# Fitting a minibinder to a helical face of a rubrerythrin domain

A protein surface that mixes aromatic rings with charged groups poses a double problem. A binder must cover the rings with complementary side chains while leaving each nearby charge either paired or exposed to water. The site considered here, on a rubrerythrin diiron-binding domain-containing protein from Atribacterota, is a largely helical surface of this kind.

Target sequence: MNLEVIFEFALKMEEDGRQFYLSGISRVANPLSKEVLKRLADEELVHIERIQEGFERISKGQQFVFESWGGIRKSTREYFENIFTEAQKHTEKLIPPTSEELDILQTAMDLESKAHRFYVEKRKEVQEKDVQDFLDFLASEEYRHYNLLFNTYEYLRSPEEWHFGEEKPIFEGG

Starting binder sequence: MTYEEFKARYRRKHFEAYRRMVRKGDGEFDESIDYSKLSDEEVLEVFDKYLNVEDMARLEWERLTE

Backbone model:
């Protein structure tokens, strides 16, 4: 598969994912779920813009140049803590999740795992270092999305059994 | 907790979530397999093959230890 086809598939996959997240916002009951889907839709839009820029360069016969935009992103810890700290403060305001809400979160996890698989597999087909680094970055992003969705799903499914704080091992013994 | 202890717990939790996903008809990576007929042990084999748990666990560990 050549670079243009890889980028075309990536664009469609990211656009379909974004539309899924946007459509899900009105179908989920919990404010936590709405916030997670909104943030994921926004992050997919950033991915779409970067992929579009890369596709345009490749189509014009230009070299792809990967500029890391990790400096735009706050630490991964701050990202998750903003979401779950608010949820923990207002647990009594959580609405029991509907089966549709849980299904949406599970489908979102499935989409993210498949997106991750796509980037990992296509990274193996590519020889240009900057494209390899970009695909590695996107694969890493999809795992972060998967983990956020997983934590959201598990918390809503069993809030009393949730152990978010117990997964900070460096201050807890490690 | 050590990273190896974290990874083992992480793997178990994510396998349980993946198994639920497969039983509802999602999580199907290989079109040649009828996922509705897989035993739990066979679902674990698919989980290990298609979900890169080691990379996922490492990224989550980095988040938790940031």
């Amino acid at each position: 598969m050549n670079l243009e086809v890889i980028f075309e598939f990536a664009l469609k996959m990211e656009e379909d994912g974004r539309q899924f997240y946007l459509s899900g916002i009105s179908r989920v009951a919990n404010p936590l779920s709405k916030e997670v889907l909104k943030r994921l839709a926004d992050e997919e839009l950033v991915h779409i813009e970067r992929i579009q820029e890369g596709f345009e360069r490749i189509s014009k016969g230009q070299q792809f140049v990967f500029e890391s935009w990790g400096g735009i992103r706050k630490s991964t810890r701050e990202y998750f803590e903003n979401i779950f700290t608010e949820a923990q403060k207002h647990t009594e305001k959580l609405i029991p999740p509907t089966s549709e809400e849980l299904d949406i979160l599970q489908t979102a996890m499935d989409l993210e795992s498949k997106a991750h698989r796509f980037y990992v597999e296509k990274r193996k087909e590519v020889q240009e270092k900057d494209v390899q680094d970009f695909l590695d970055f996107l694969a890493s992003e999809e795992y972060r999305h998967y983990n956020l969705l997983f934590n959201t799903y598990e918390y809503l499914r069993s809030p009393e059994e949730w152990h978010f704080g117990e997964e900070k091992p460096i201050f807890e013994g490690g | 907790m050590t990273y190896e202890e974290f990874k083992a717990r992480y793997r178990r939790k994510h396998f349980e979530a993946y198994r639920r996903m497969v039983r509802k008809g999602d999580g199907e990576f290989d079109e040649s397999i009828d996922y509705s007929k897989l035993s739990d042990e066979e679902v674990l084999e698919v989980f290990d093959k298609y979900l890169n748990v080691e990379d996922m666990a490492r990224l989550e560990w980095e988040r938790l230890t940031e």

The target presents the rings of Tyr143, Tyr146 and Phe150 among acidic residues such as Asp103, Asp110 and Glu154 and basic ones such as Lys114 and Arg117. The binder is a 66-residue minibinder with three helices. Each round mutates the parent sequence, meaning the best design so far, and compares the variant with it. All structures and outcomes are computed predictions, and none has been confirmed by experiment.

## Round 1: Y50F and E60G

Together, Y50F and E60G come out far behind in the prediction. In the parent sequence, Tyr50 hydrogen-bonds through its backbone to target Arg117, and Glu60 rests against target Asn147. The variant cannot be placed reliably on the target. Glycine may destabilize helix 3, but its effect cannot be separated from the loss of the tyrosine hydroxyl.

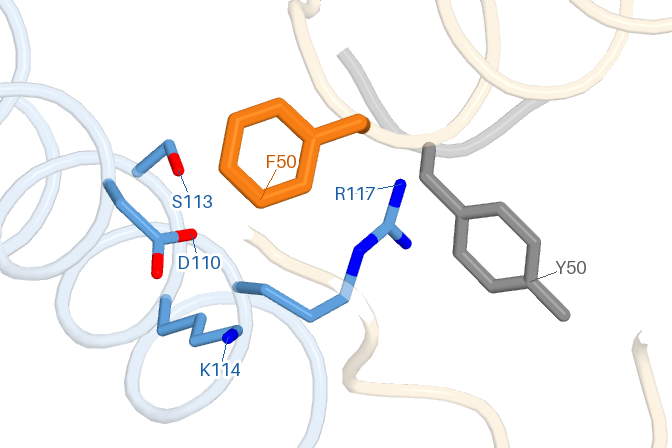
Y50F is overlaid on the earlier pose near target Asp110, Ser113, Lys114 and Arg117, with the old side chain gray, the new one orange and target residues blue. Each close-up shows one of several predicted models, with close polar atoms joined by dashes; the text follows the consensus of the predictions, so the two can differ.

## Round 2: D55E

D55E comes out ahead in the prediction and enters the parent sequence. Binder Asp55, in helix 3, lies against target Tyr143. Glutamate, longer by one methylene, keeps that contact and also hydrogen-bonds to target His116, so extra reach may explain the gain. Elsewhere, binder Lys24 trades contact with target Gln106 for a salt bridge to Asp103, binder Glu62 pairs with target Arg144, and binder Tyr50 loses its backbone bond.

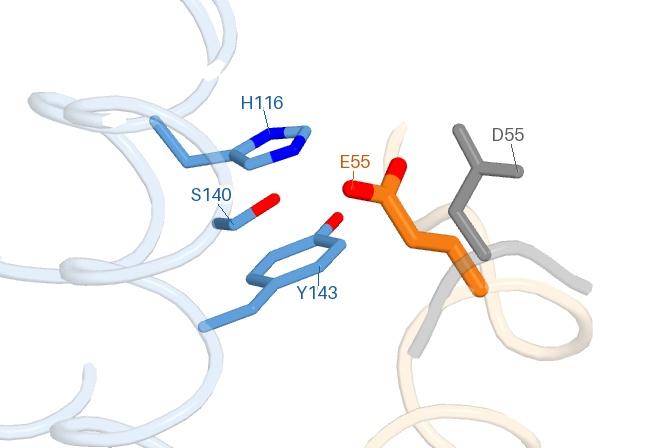
D55E is shown with target His116, Ser140 and Tyr143.

## Round 3: F29D and M56F

The prediction puts F29D with M56F far behind, with no dependable arrangement of the complex. Binder Phe29, in a loop, normally covers target Ser113, Lys114 and Arg117, while Met56 in helix 3 fits against target Tyr143 and Tyr146. Aspartate removes a broad nonpolar surface, and a rigid phenyl ring may not fit where flexible methionine does. Either could be responsible.

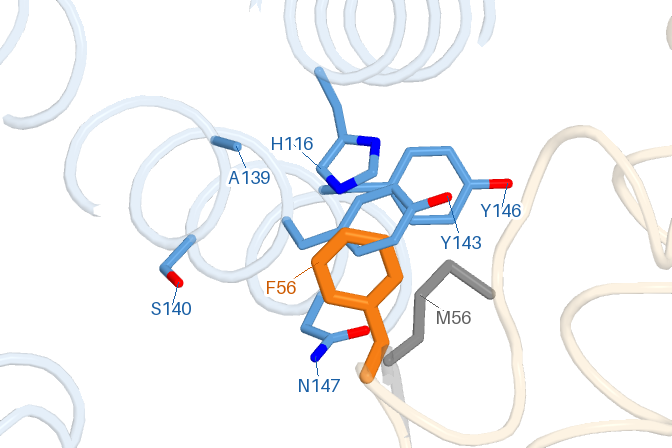
M56F is overlaid on the earlier pose beside target Tyr143, Tyr146 and Asn147.

## Round 4: K13M and D26E

With K13M and D26E, the design falls far behind in the prediction. Lys13 in binder helix 1 lies against target Phe150, and the binder's loop residue Asp26 sits close to the similarly charged target Asp110. The mutations remove a positive charge and lengthen a negative side chain, possibly worsening repulsion, but the variant's placement is too uncertain to tell.

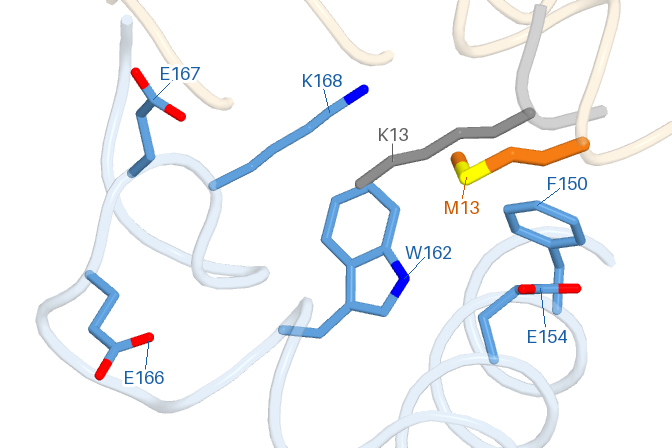
K13M appears with target Phe150, Glu154, Trp162 and Glu167.

## Round 5: R63E

R63E alone comes out far behind. Arg63 in binder helix 3 contacts target Phe80, whereas glutamate lies against target Ser75 and Thr76 and hydrogen-bonds to the latter. The binder moves, losing its Lys13 contact with target Phe150, its Lys24 salt bridge to target Asp103 and its Asn52 backbone bond to target Tyr143. The new hydrogen bonding apparently cannot make up for these losses.

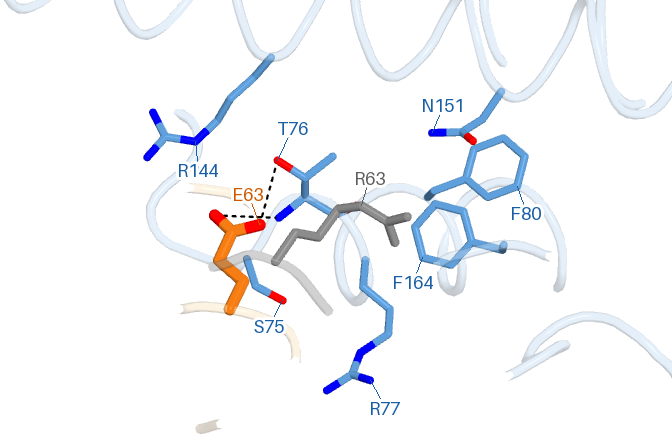
R63E is shown with target Ser75, Thr76, Arg77 and Phe80.

## Round 6: K24R and E66Q

Combining K24R with E66Q leaves the design far behind, without a trustworthy predicted placement. Lys24 in binder helix 1 had paired with target Asp103, and the binder's terminal Glu66 had touched target Arg77. Arginine preserves charge but changes geometry, while glutamine preserves shape but removes charge. Even conservative mutations can be costly, although the share of each is unknown here.

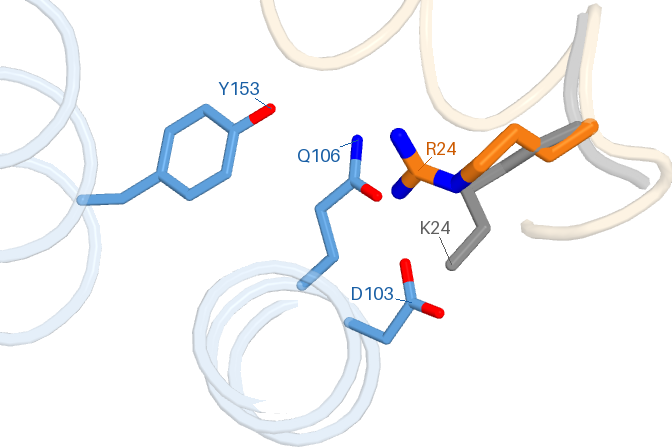
K24R is superimposed on the earlier pose near target Asp103, Gln106 and Tyr153.

## Round 7: A17E and N52Q

A17E and N52Q finish far behind in the prediction. Ala17 in binder helix 1 sits against target Phe150, and Asn52, in the loop before helix 3, touches target Tyr143 and bonds to it through the backbone. No reliable complex emerges. Forcing a larger, charged side chain against a phenyl ring is a plausible cause, though the longer amide at position 52 may contribute.

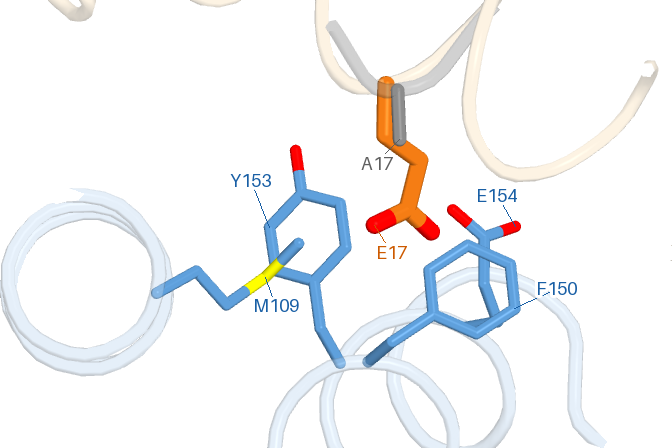
A17E is overlaid on the earlier pose with target Met109, Phe150, Tyr153 and Glu154.

## Round 8: M21H

The M21H variant comes out far behind the parent sequence. Met21 in binder helix 1 lies against target Met109 and Asp110. Histidine still touches Met109 but now meets target Phe150 and Tyr153 and hydrogen-bonds to Glu154. As the binder slides, it gains other contacts, but its Tyr10 loses a hydrogen bond to target Asn147 and its His14 leaves target Tyr146. A flexible, nonpolar chain seems to seat this helix better than a polar ring.

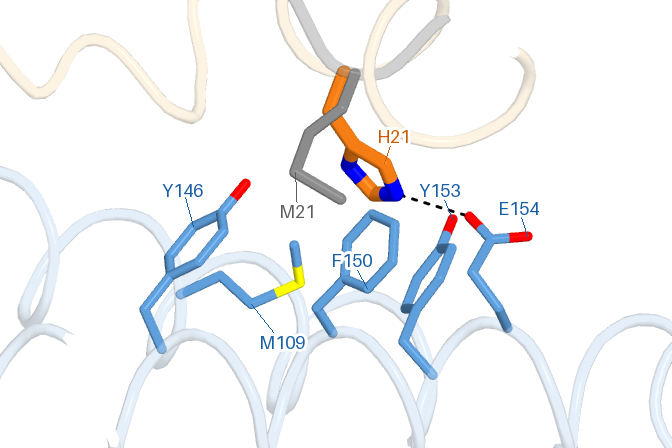
M21H is shown near target Met109, Phe150, Tyr153 and Glu154, with the old binder laid onto the new pose.

## Round 9: R9V and L51F

R9V with L51F moves ahead in the prediction, and both are carried forward. In binder helix 1, Arg9 gives up a salt bridge to target Glu167, and valine touches target Phe164. The binder's loop residue Leu51 only grazes target Ser113, Tyr143 and Tyr146, whereas phenylalanine settles against Ser113 and Tyr146. Better nonpolar packing at either position could explain the gain. Binder Glu55 loses its hydrogen bond to target His116, suggesting that this bond is dispensable.

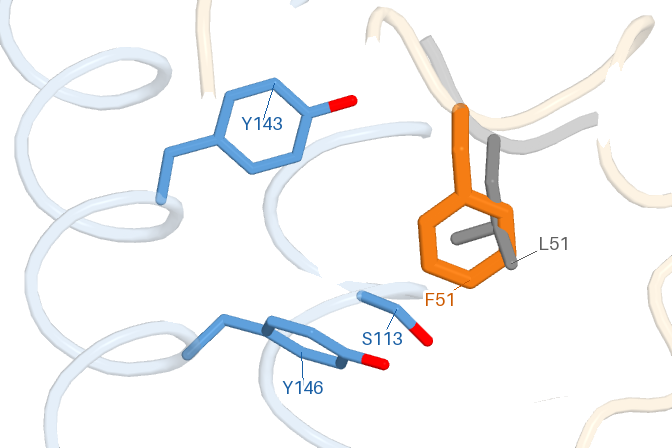
L51F is shown with target Ser113, Tyr143 and Tyr146.

## Round 10: D26Q and K49E

The pair D26Q and K49E comes out ahead and joins the parent sequence. Binder Gln26 stays against target Asp110 without aspartate's negative charge, and it hydrogen-bonds to target Thr107, as Asp26 did in the starting design. Position 49, in helix 2, only brushes target Arg117 before and after. Binder Tyr10 and His14 also gain contact with target Asn147. Relief of repulsion is a reasonable explanation, but neither mutation is tested alone.

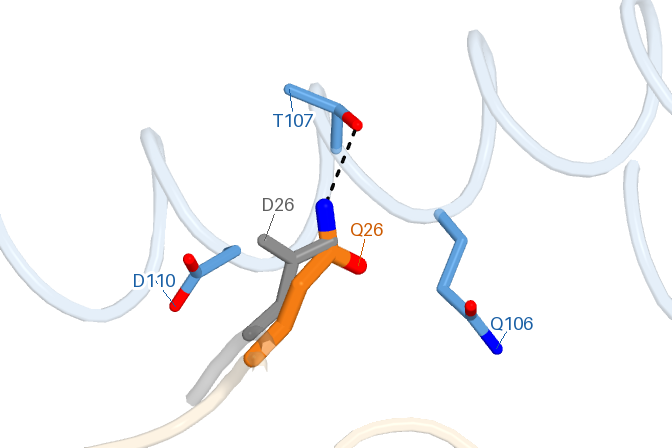
D26Q appears beside target Gln106, Thr107 and Asp110.

## Round 11: R12I and E55L

R12I and E55L put the design far behind in the prediction. Arg12 in binder helix 1 forms a salt bridge with target Glu167, while isoleucine finds no lasting partner. The binder docks differently, with position 55 leaving target Tyr143 for Asp136 and Phe137. The lost charge pair, the new nonpolar surface or both may drive this move.

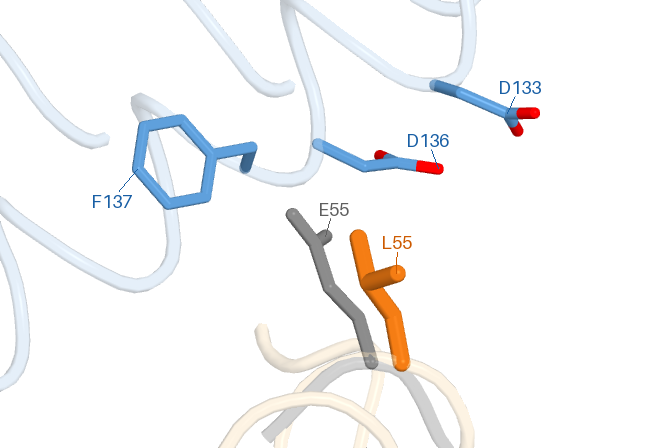
E55L is shown near target Asp133, Asp136 and Phe137, with the old binder laid onto the new pose.

## Round 12: N52P

On its own, N52P lands far behind. Binder Asn52 touches target Tyr143 and makes a backbone hydrogen bond to it, while proline contacts target His116 instead. Binder Glu55 also leaves Tyr143, and Met56 loses its backbone bond to target Asn147. Proline lacks an amide hydrogen and restricts the backbone, so it probably distorts the approach to helix 3.

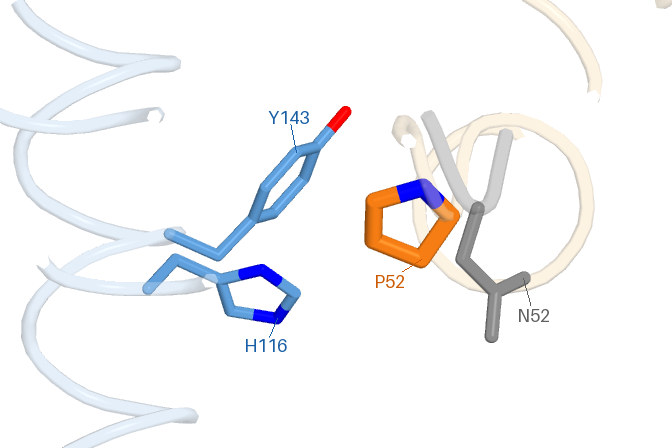
N52P is shown with target His116 and Tyr143.

## Round 13: F29L and N52G

In the prediction, F29L with N52G comes out far behind. Binder Leu29 keeps the contacts with target Ser113 and Lys114 and adds Arg117. Binder Gly52 retains the backbone bond to target Tyr143 but no longer rests against it. The binder shifts, and helix 3 loses contacts with target Arg144 and Asn147. A looser loop or the smaller side chain at position 29 may be the cause.

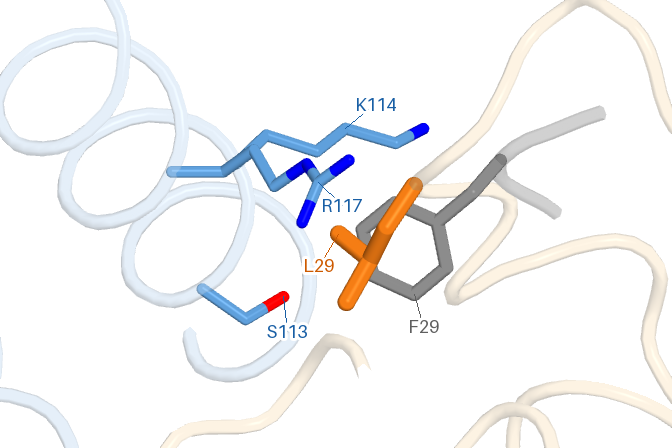
F29L appears with target Ser113, Lys114 and Arg117.

## Round 14: H14R

H14R drops far behind in the prediction. His14 in binder helix 1 nestles against target Tyr146 and Phe150 while hydrogen-bonding to Asn147. With arginine, the binder has no well-defined position. A long, charged side chain probably cannot reproduce the compact ring's combination of packing and hydrogen bonding.

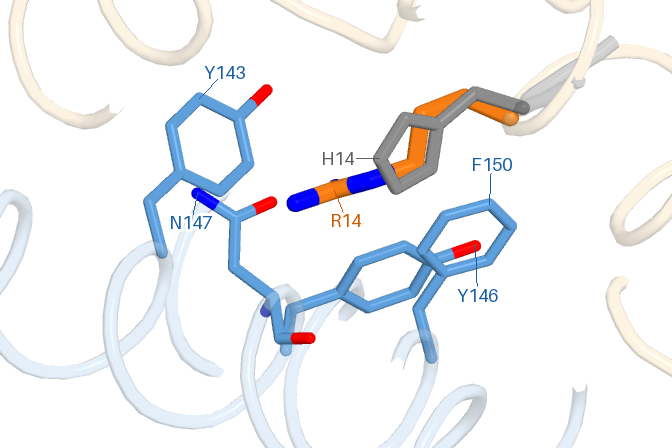
H14R is overlaid on the earlier pose among target Tyr143, Tyr146, Asn147 and Phe150.

## Round 15: Y10E and R12P

The variant carrying Y10E and R12P comes out far behind, and its predicted docking is unreliable. Binder Tyr10 had hydrogen-bonded to target Asn147 and touched Phe164, and binder Arg12 had paired with target Glu167. Glutamate removes the ring, while proline removes the positive charge and may break helix 1.

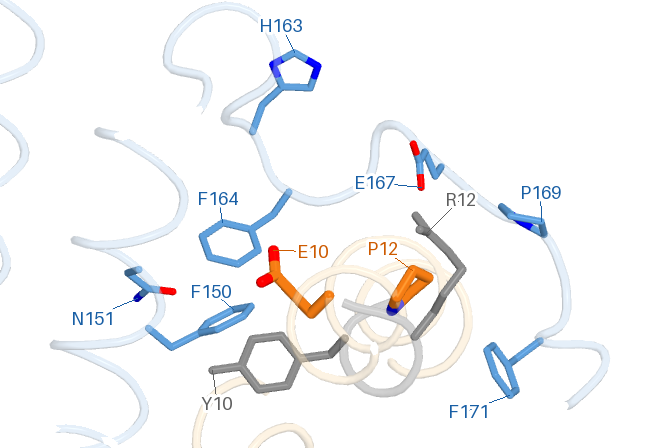
Y10E and R12P are overlaid on the earlier pose near target Phe150, Asn151, Phe164 and Glu167.

## Round 16: R11E and E55M

R11E plus E55M ends up far behind in the prediction. Position 11 in binder helix 1 has no persistent target partner in either form. The binder adopts another orientation, with position 55 moving from target Tyr143 to Asp133, Asp136 and Phe137. The resemblance to round 11 suggests that a nonpolar residue here favors a competing placement, although both variants also lose an arginine.

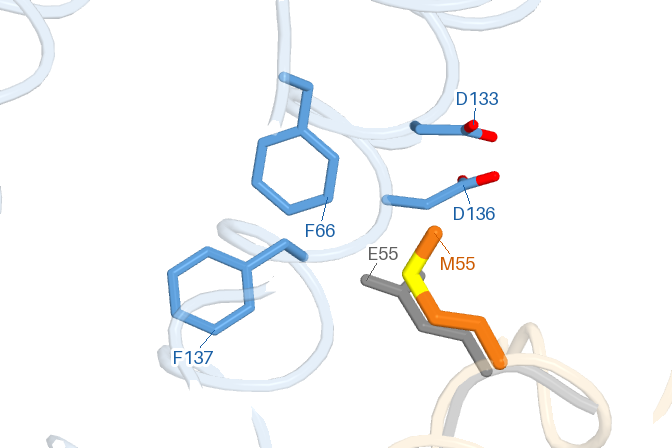
E55M is shown near target Asp133, Asp136 and Phe137, with the old binder laid onto the new pose.

## Round 17: D40H and E60S

The prediction places D40H with E60S far behind. Position 40 in binder helix 2 makes no consistent target contact before or after. Binder Glu60 hydrogen-bonds to target Asn151, which serine seems too short to reach. The binder moves, and its His14 loses contact with target Tyr146 and Asn147. As in round 1, shortening residue 60 is suspect, but a second mutation clouds the inference.

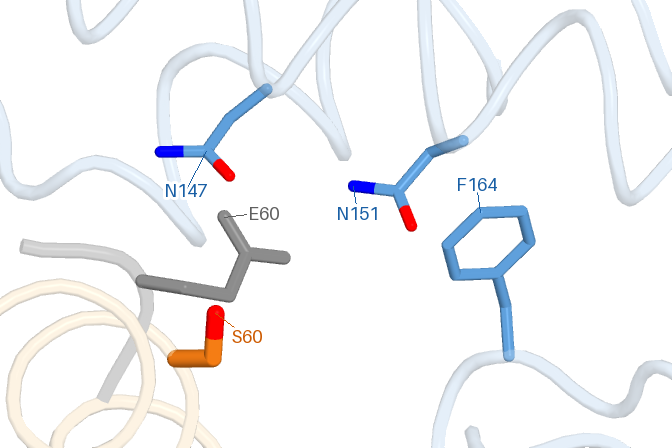
E60S is shown with target Asn147, Asn151 and Phe164.

## Round 18: K13R and H14F

K13R and H14F together come out far behind. Binder position 13 leaves target Phe150 to touch Phe164 and hydrogen-bond to the backbone of Glu161. Binder Phe14 keeps target Phe150 but lacks histidine's contacts with Tyr146 and Asn147, and the binder is displaced. A ring without polar atoms may be insufficient here, though Arg13 could also pull the helix aside.

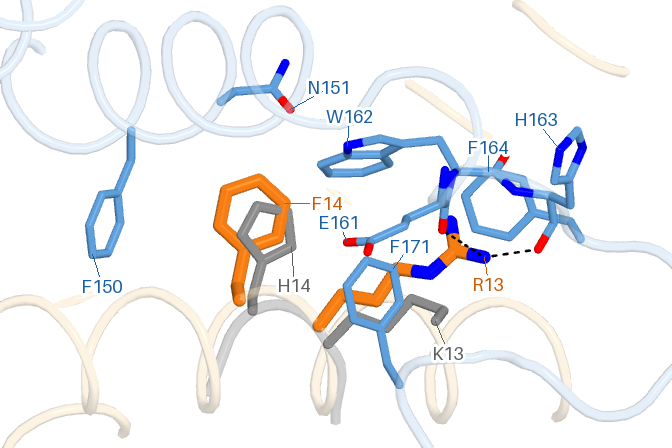
K13R and H14F appear near target Phe150, Glu161 and Phe164, with the old binder laid onto the new pose.

## Round 19: E5A and L59I

E5A with L59I comes out about level in the prediction, so the parent sequence stands. Position 5 in binder helix 1 has no regular target contact as either residue, and Ile59 in helix 3 touches target Tyr143 and Arg144 as leucine does. Contact with target Asn147 is gained by binder Glu60, while binder His14 loses its hydrogen bond there. Preserved packing probably explains the tolerance.

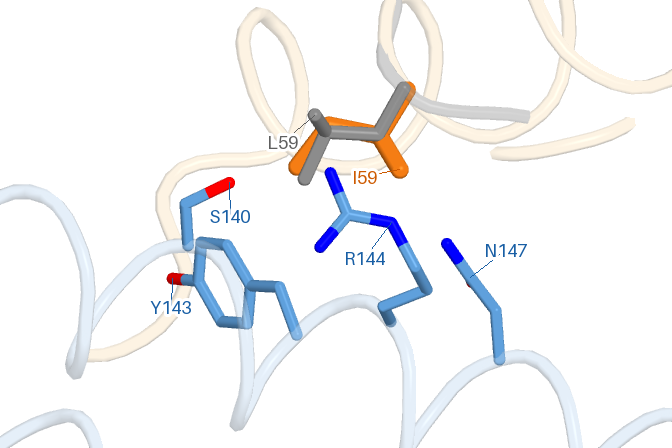
L59I is shown with target Ser140, Tyr143, Arg144 and Asn147.

## The resulting design

The best design is the parent sequence established in round 10. It carries R9V, D26Q, K49E, L51F and D55E, and it comes out far ahead of the starting design in the prediction, with a confidently modelled interface.

Final binder sequence: MTYEEFKAVYRRKHFEAYRRMVRKGQGEFDESIDYSKLSDEEVLEVFDEYFNVEEMARLEWERLTE

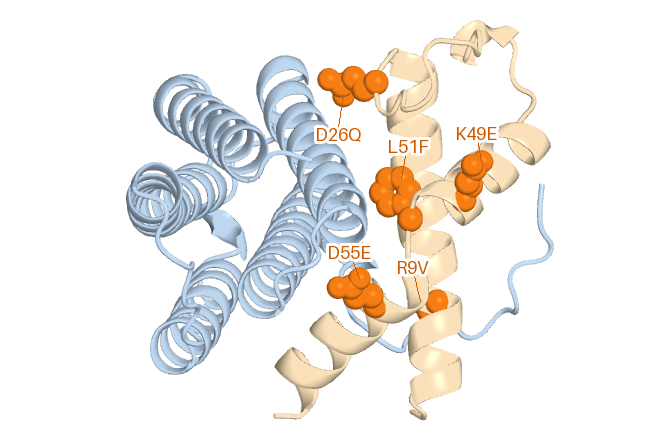
The whole final complex is shown with the target pale blue, the binder pale orange and the side chains that differ from the start as orange spheres.

## What this target wants from a binder

The predictions favor close coverage of target Tyr143, Tyr146 and Phe150, supported by hydrogen bonds to Asn147. On binder helix 1, this means rings that can hydrogen-bond at Tyr10 and His14, a small residue at Ala17 and a flexible, nonpolar one at Met21. In the binder's loops, the favored design has aromatic Phe29 and Phe51, with Asn52 leading into helix 3. That helix supplies Met56, a branched nonpolar residue at 59, and glutamates at 55 and 60.

Around this center, the predictions favor compatible charges. Binder Arg12 faces target Glu167, binder Arg20 faces target Glu154, and binder Lys24 faces target Asp103, while the binder's neutral Gln26 sits beside target Asp110.

The clearest things to avoid, each tested alone, are arginine at binder position 14, histidine at 21, proline at 52 and glutamate at 63. Paired mutations argue more tentatively against nonpolar residues at 55, short ones at 60, and acidic ones at 10, 17 or 29.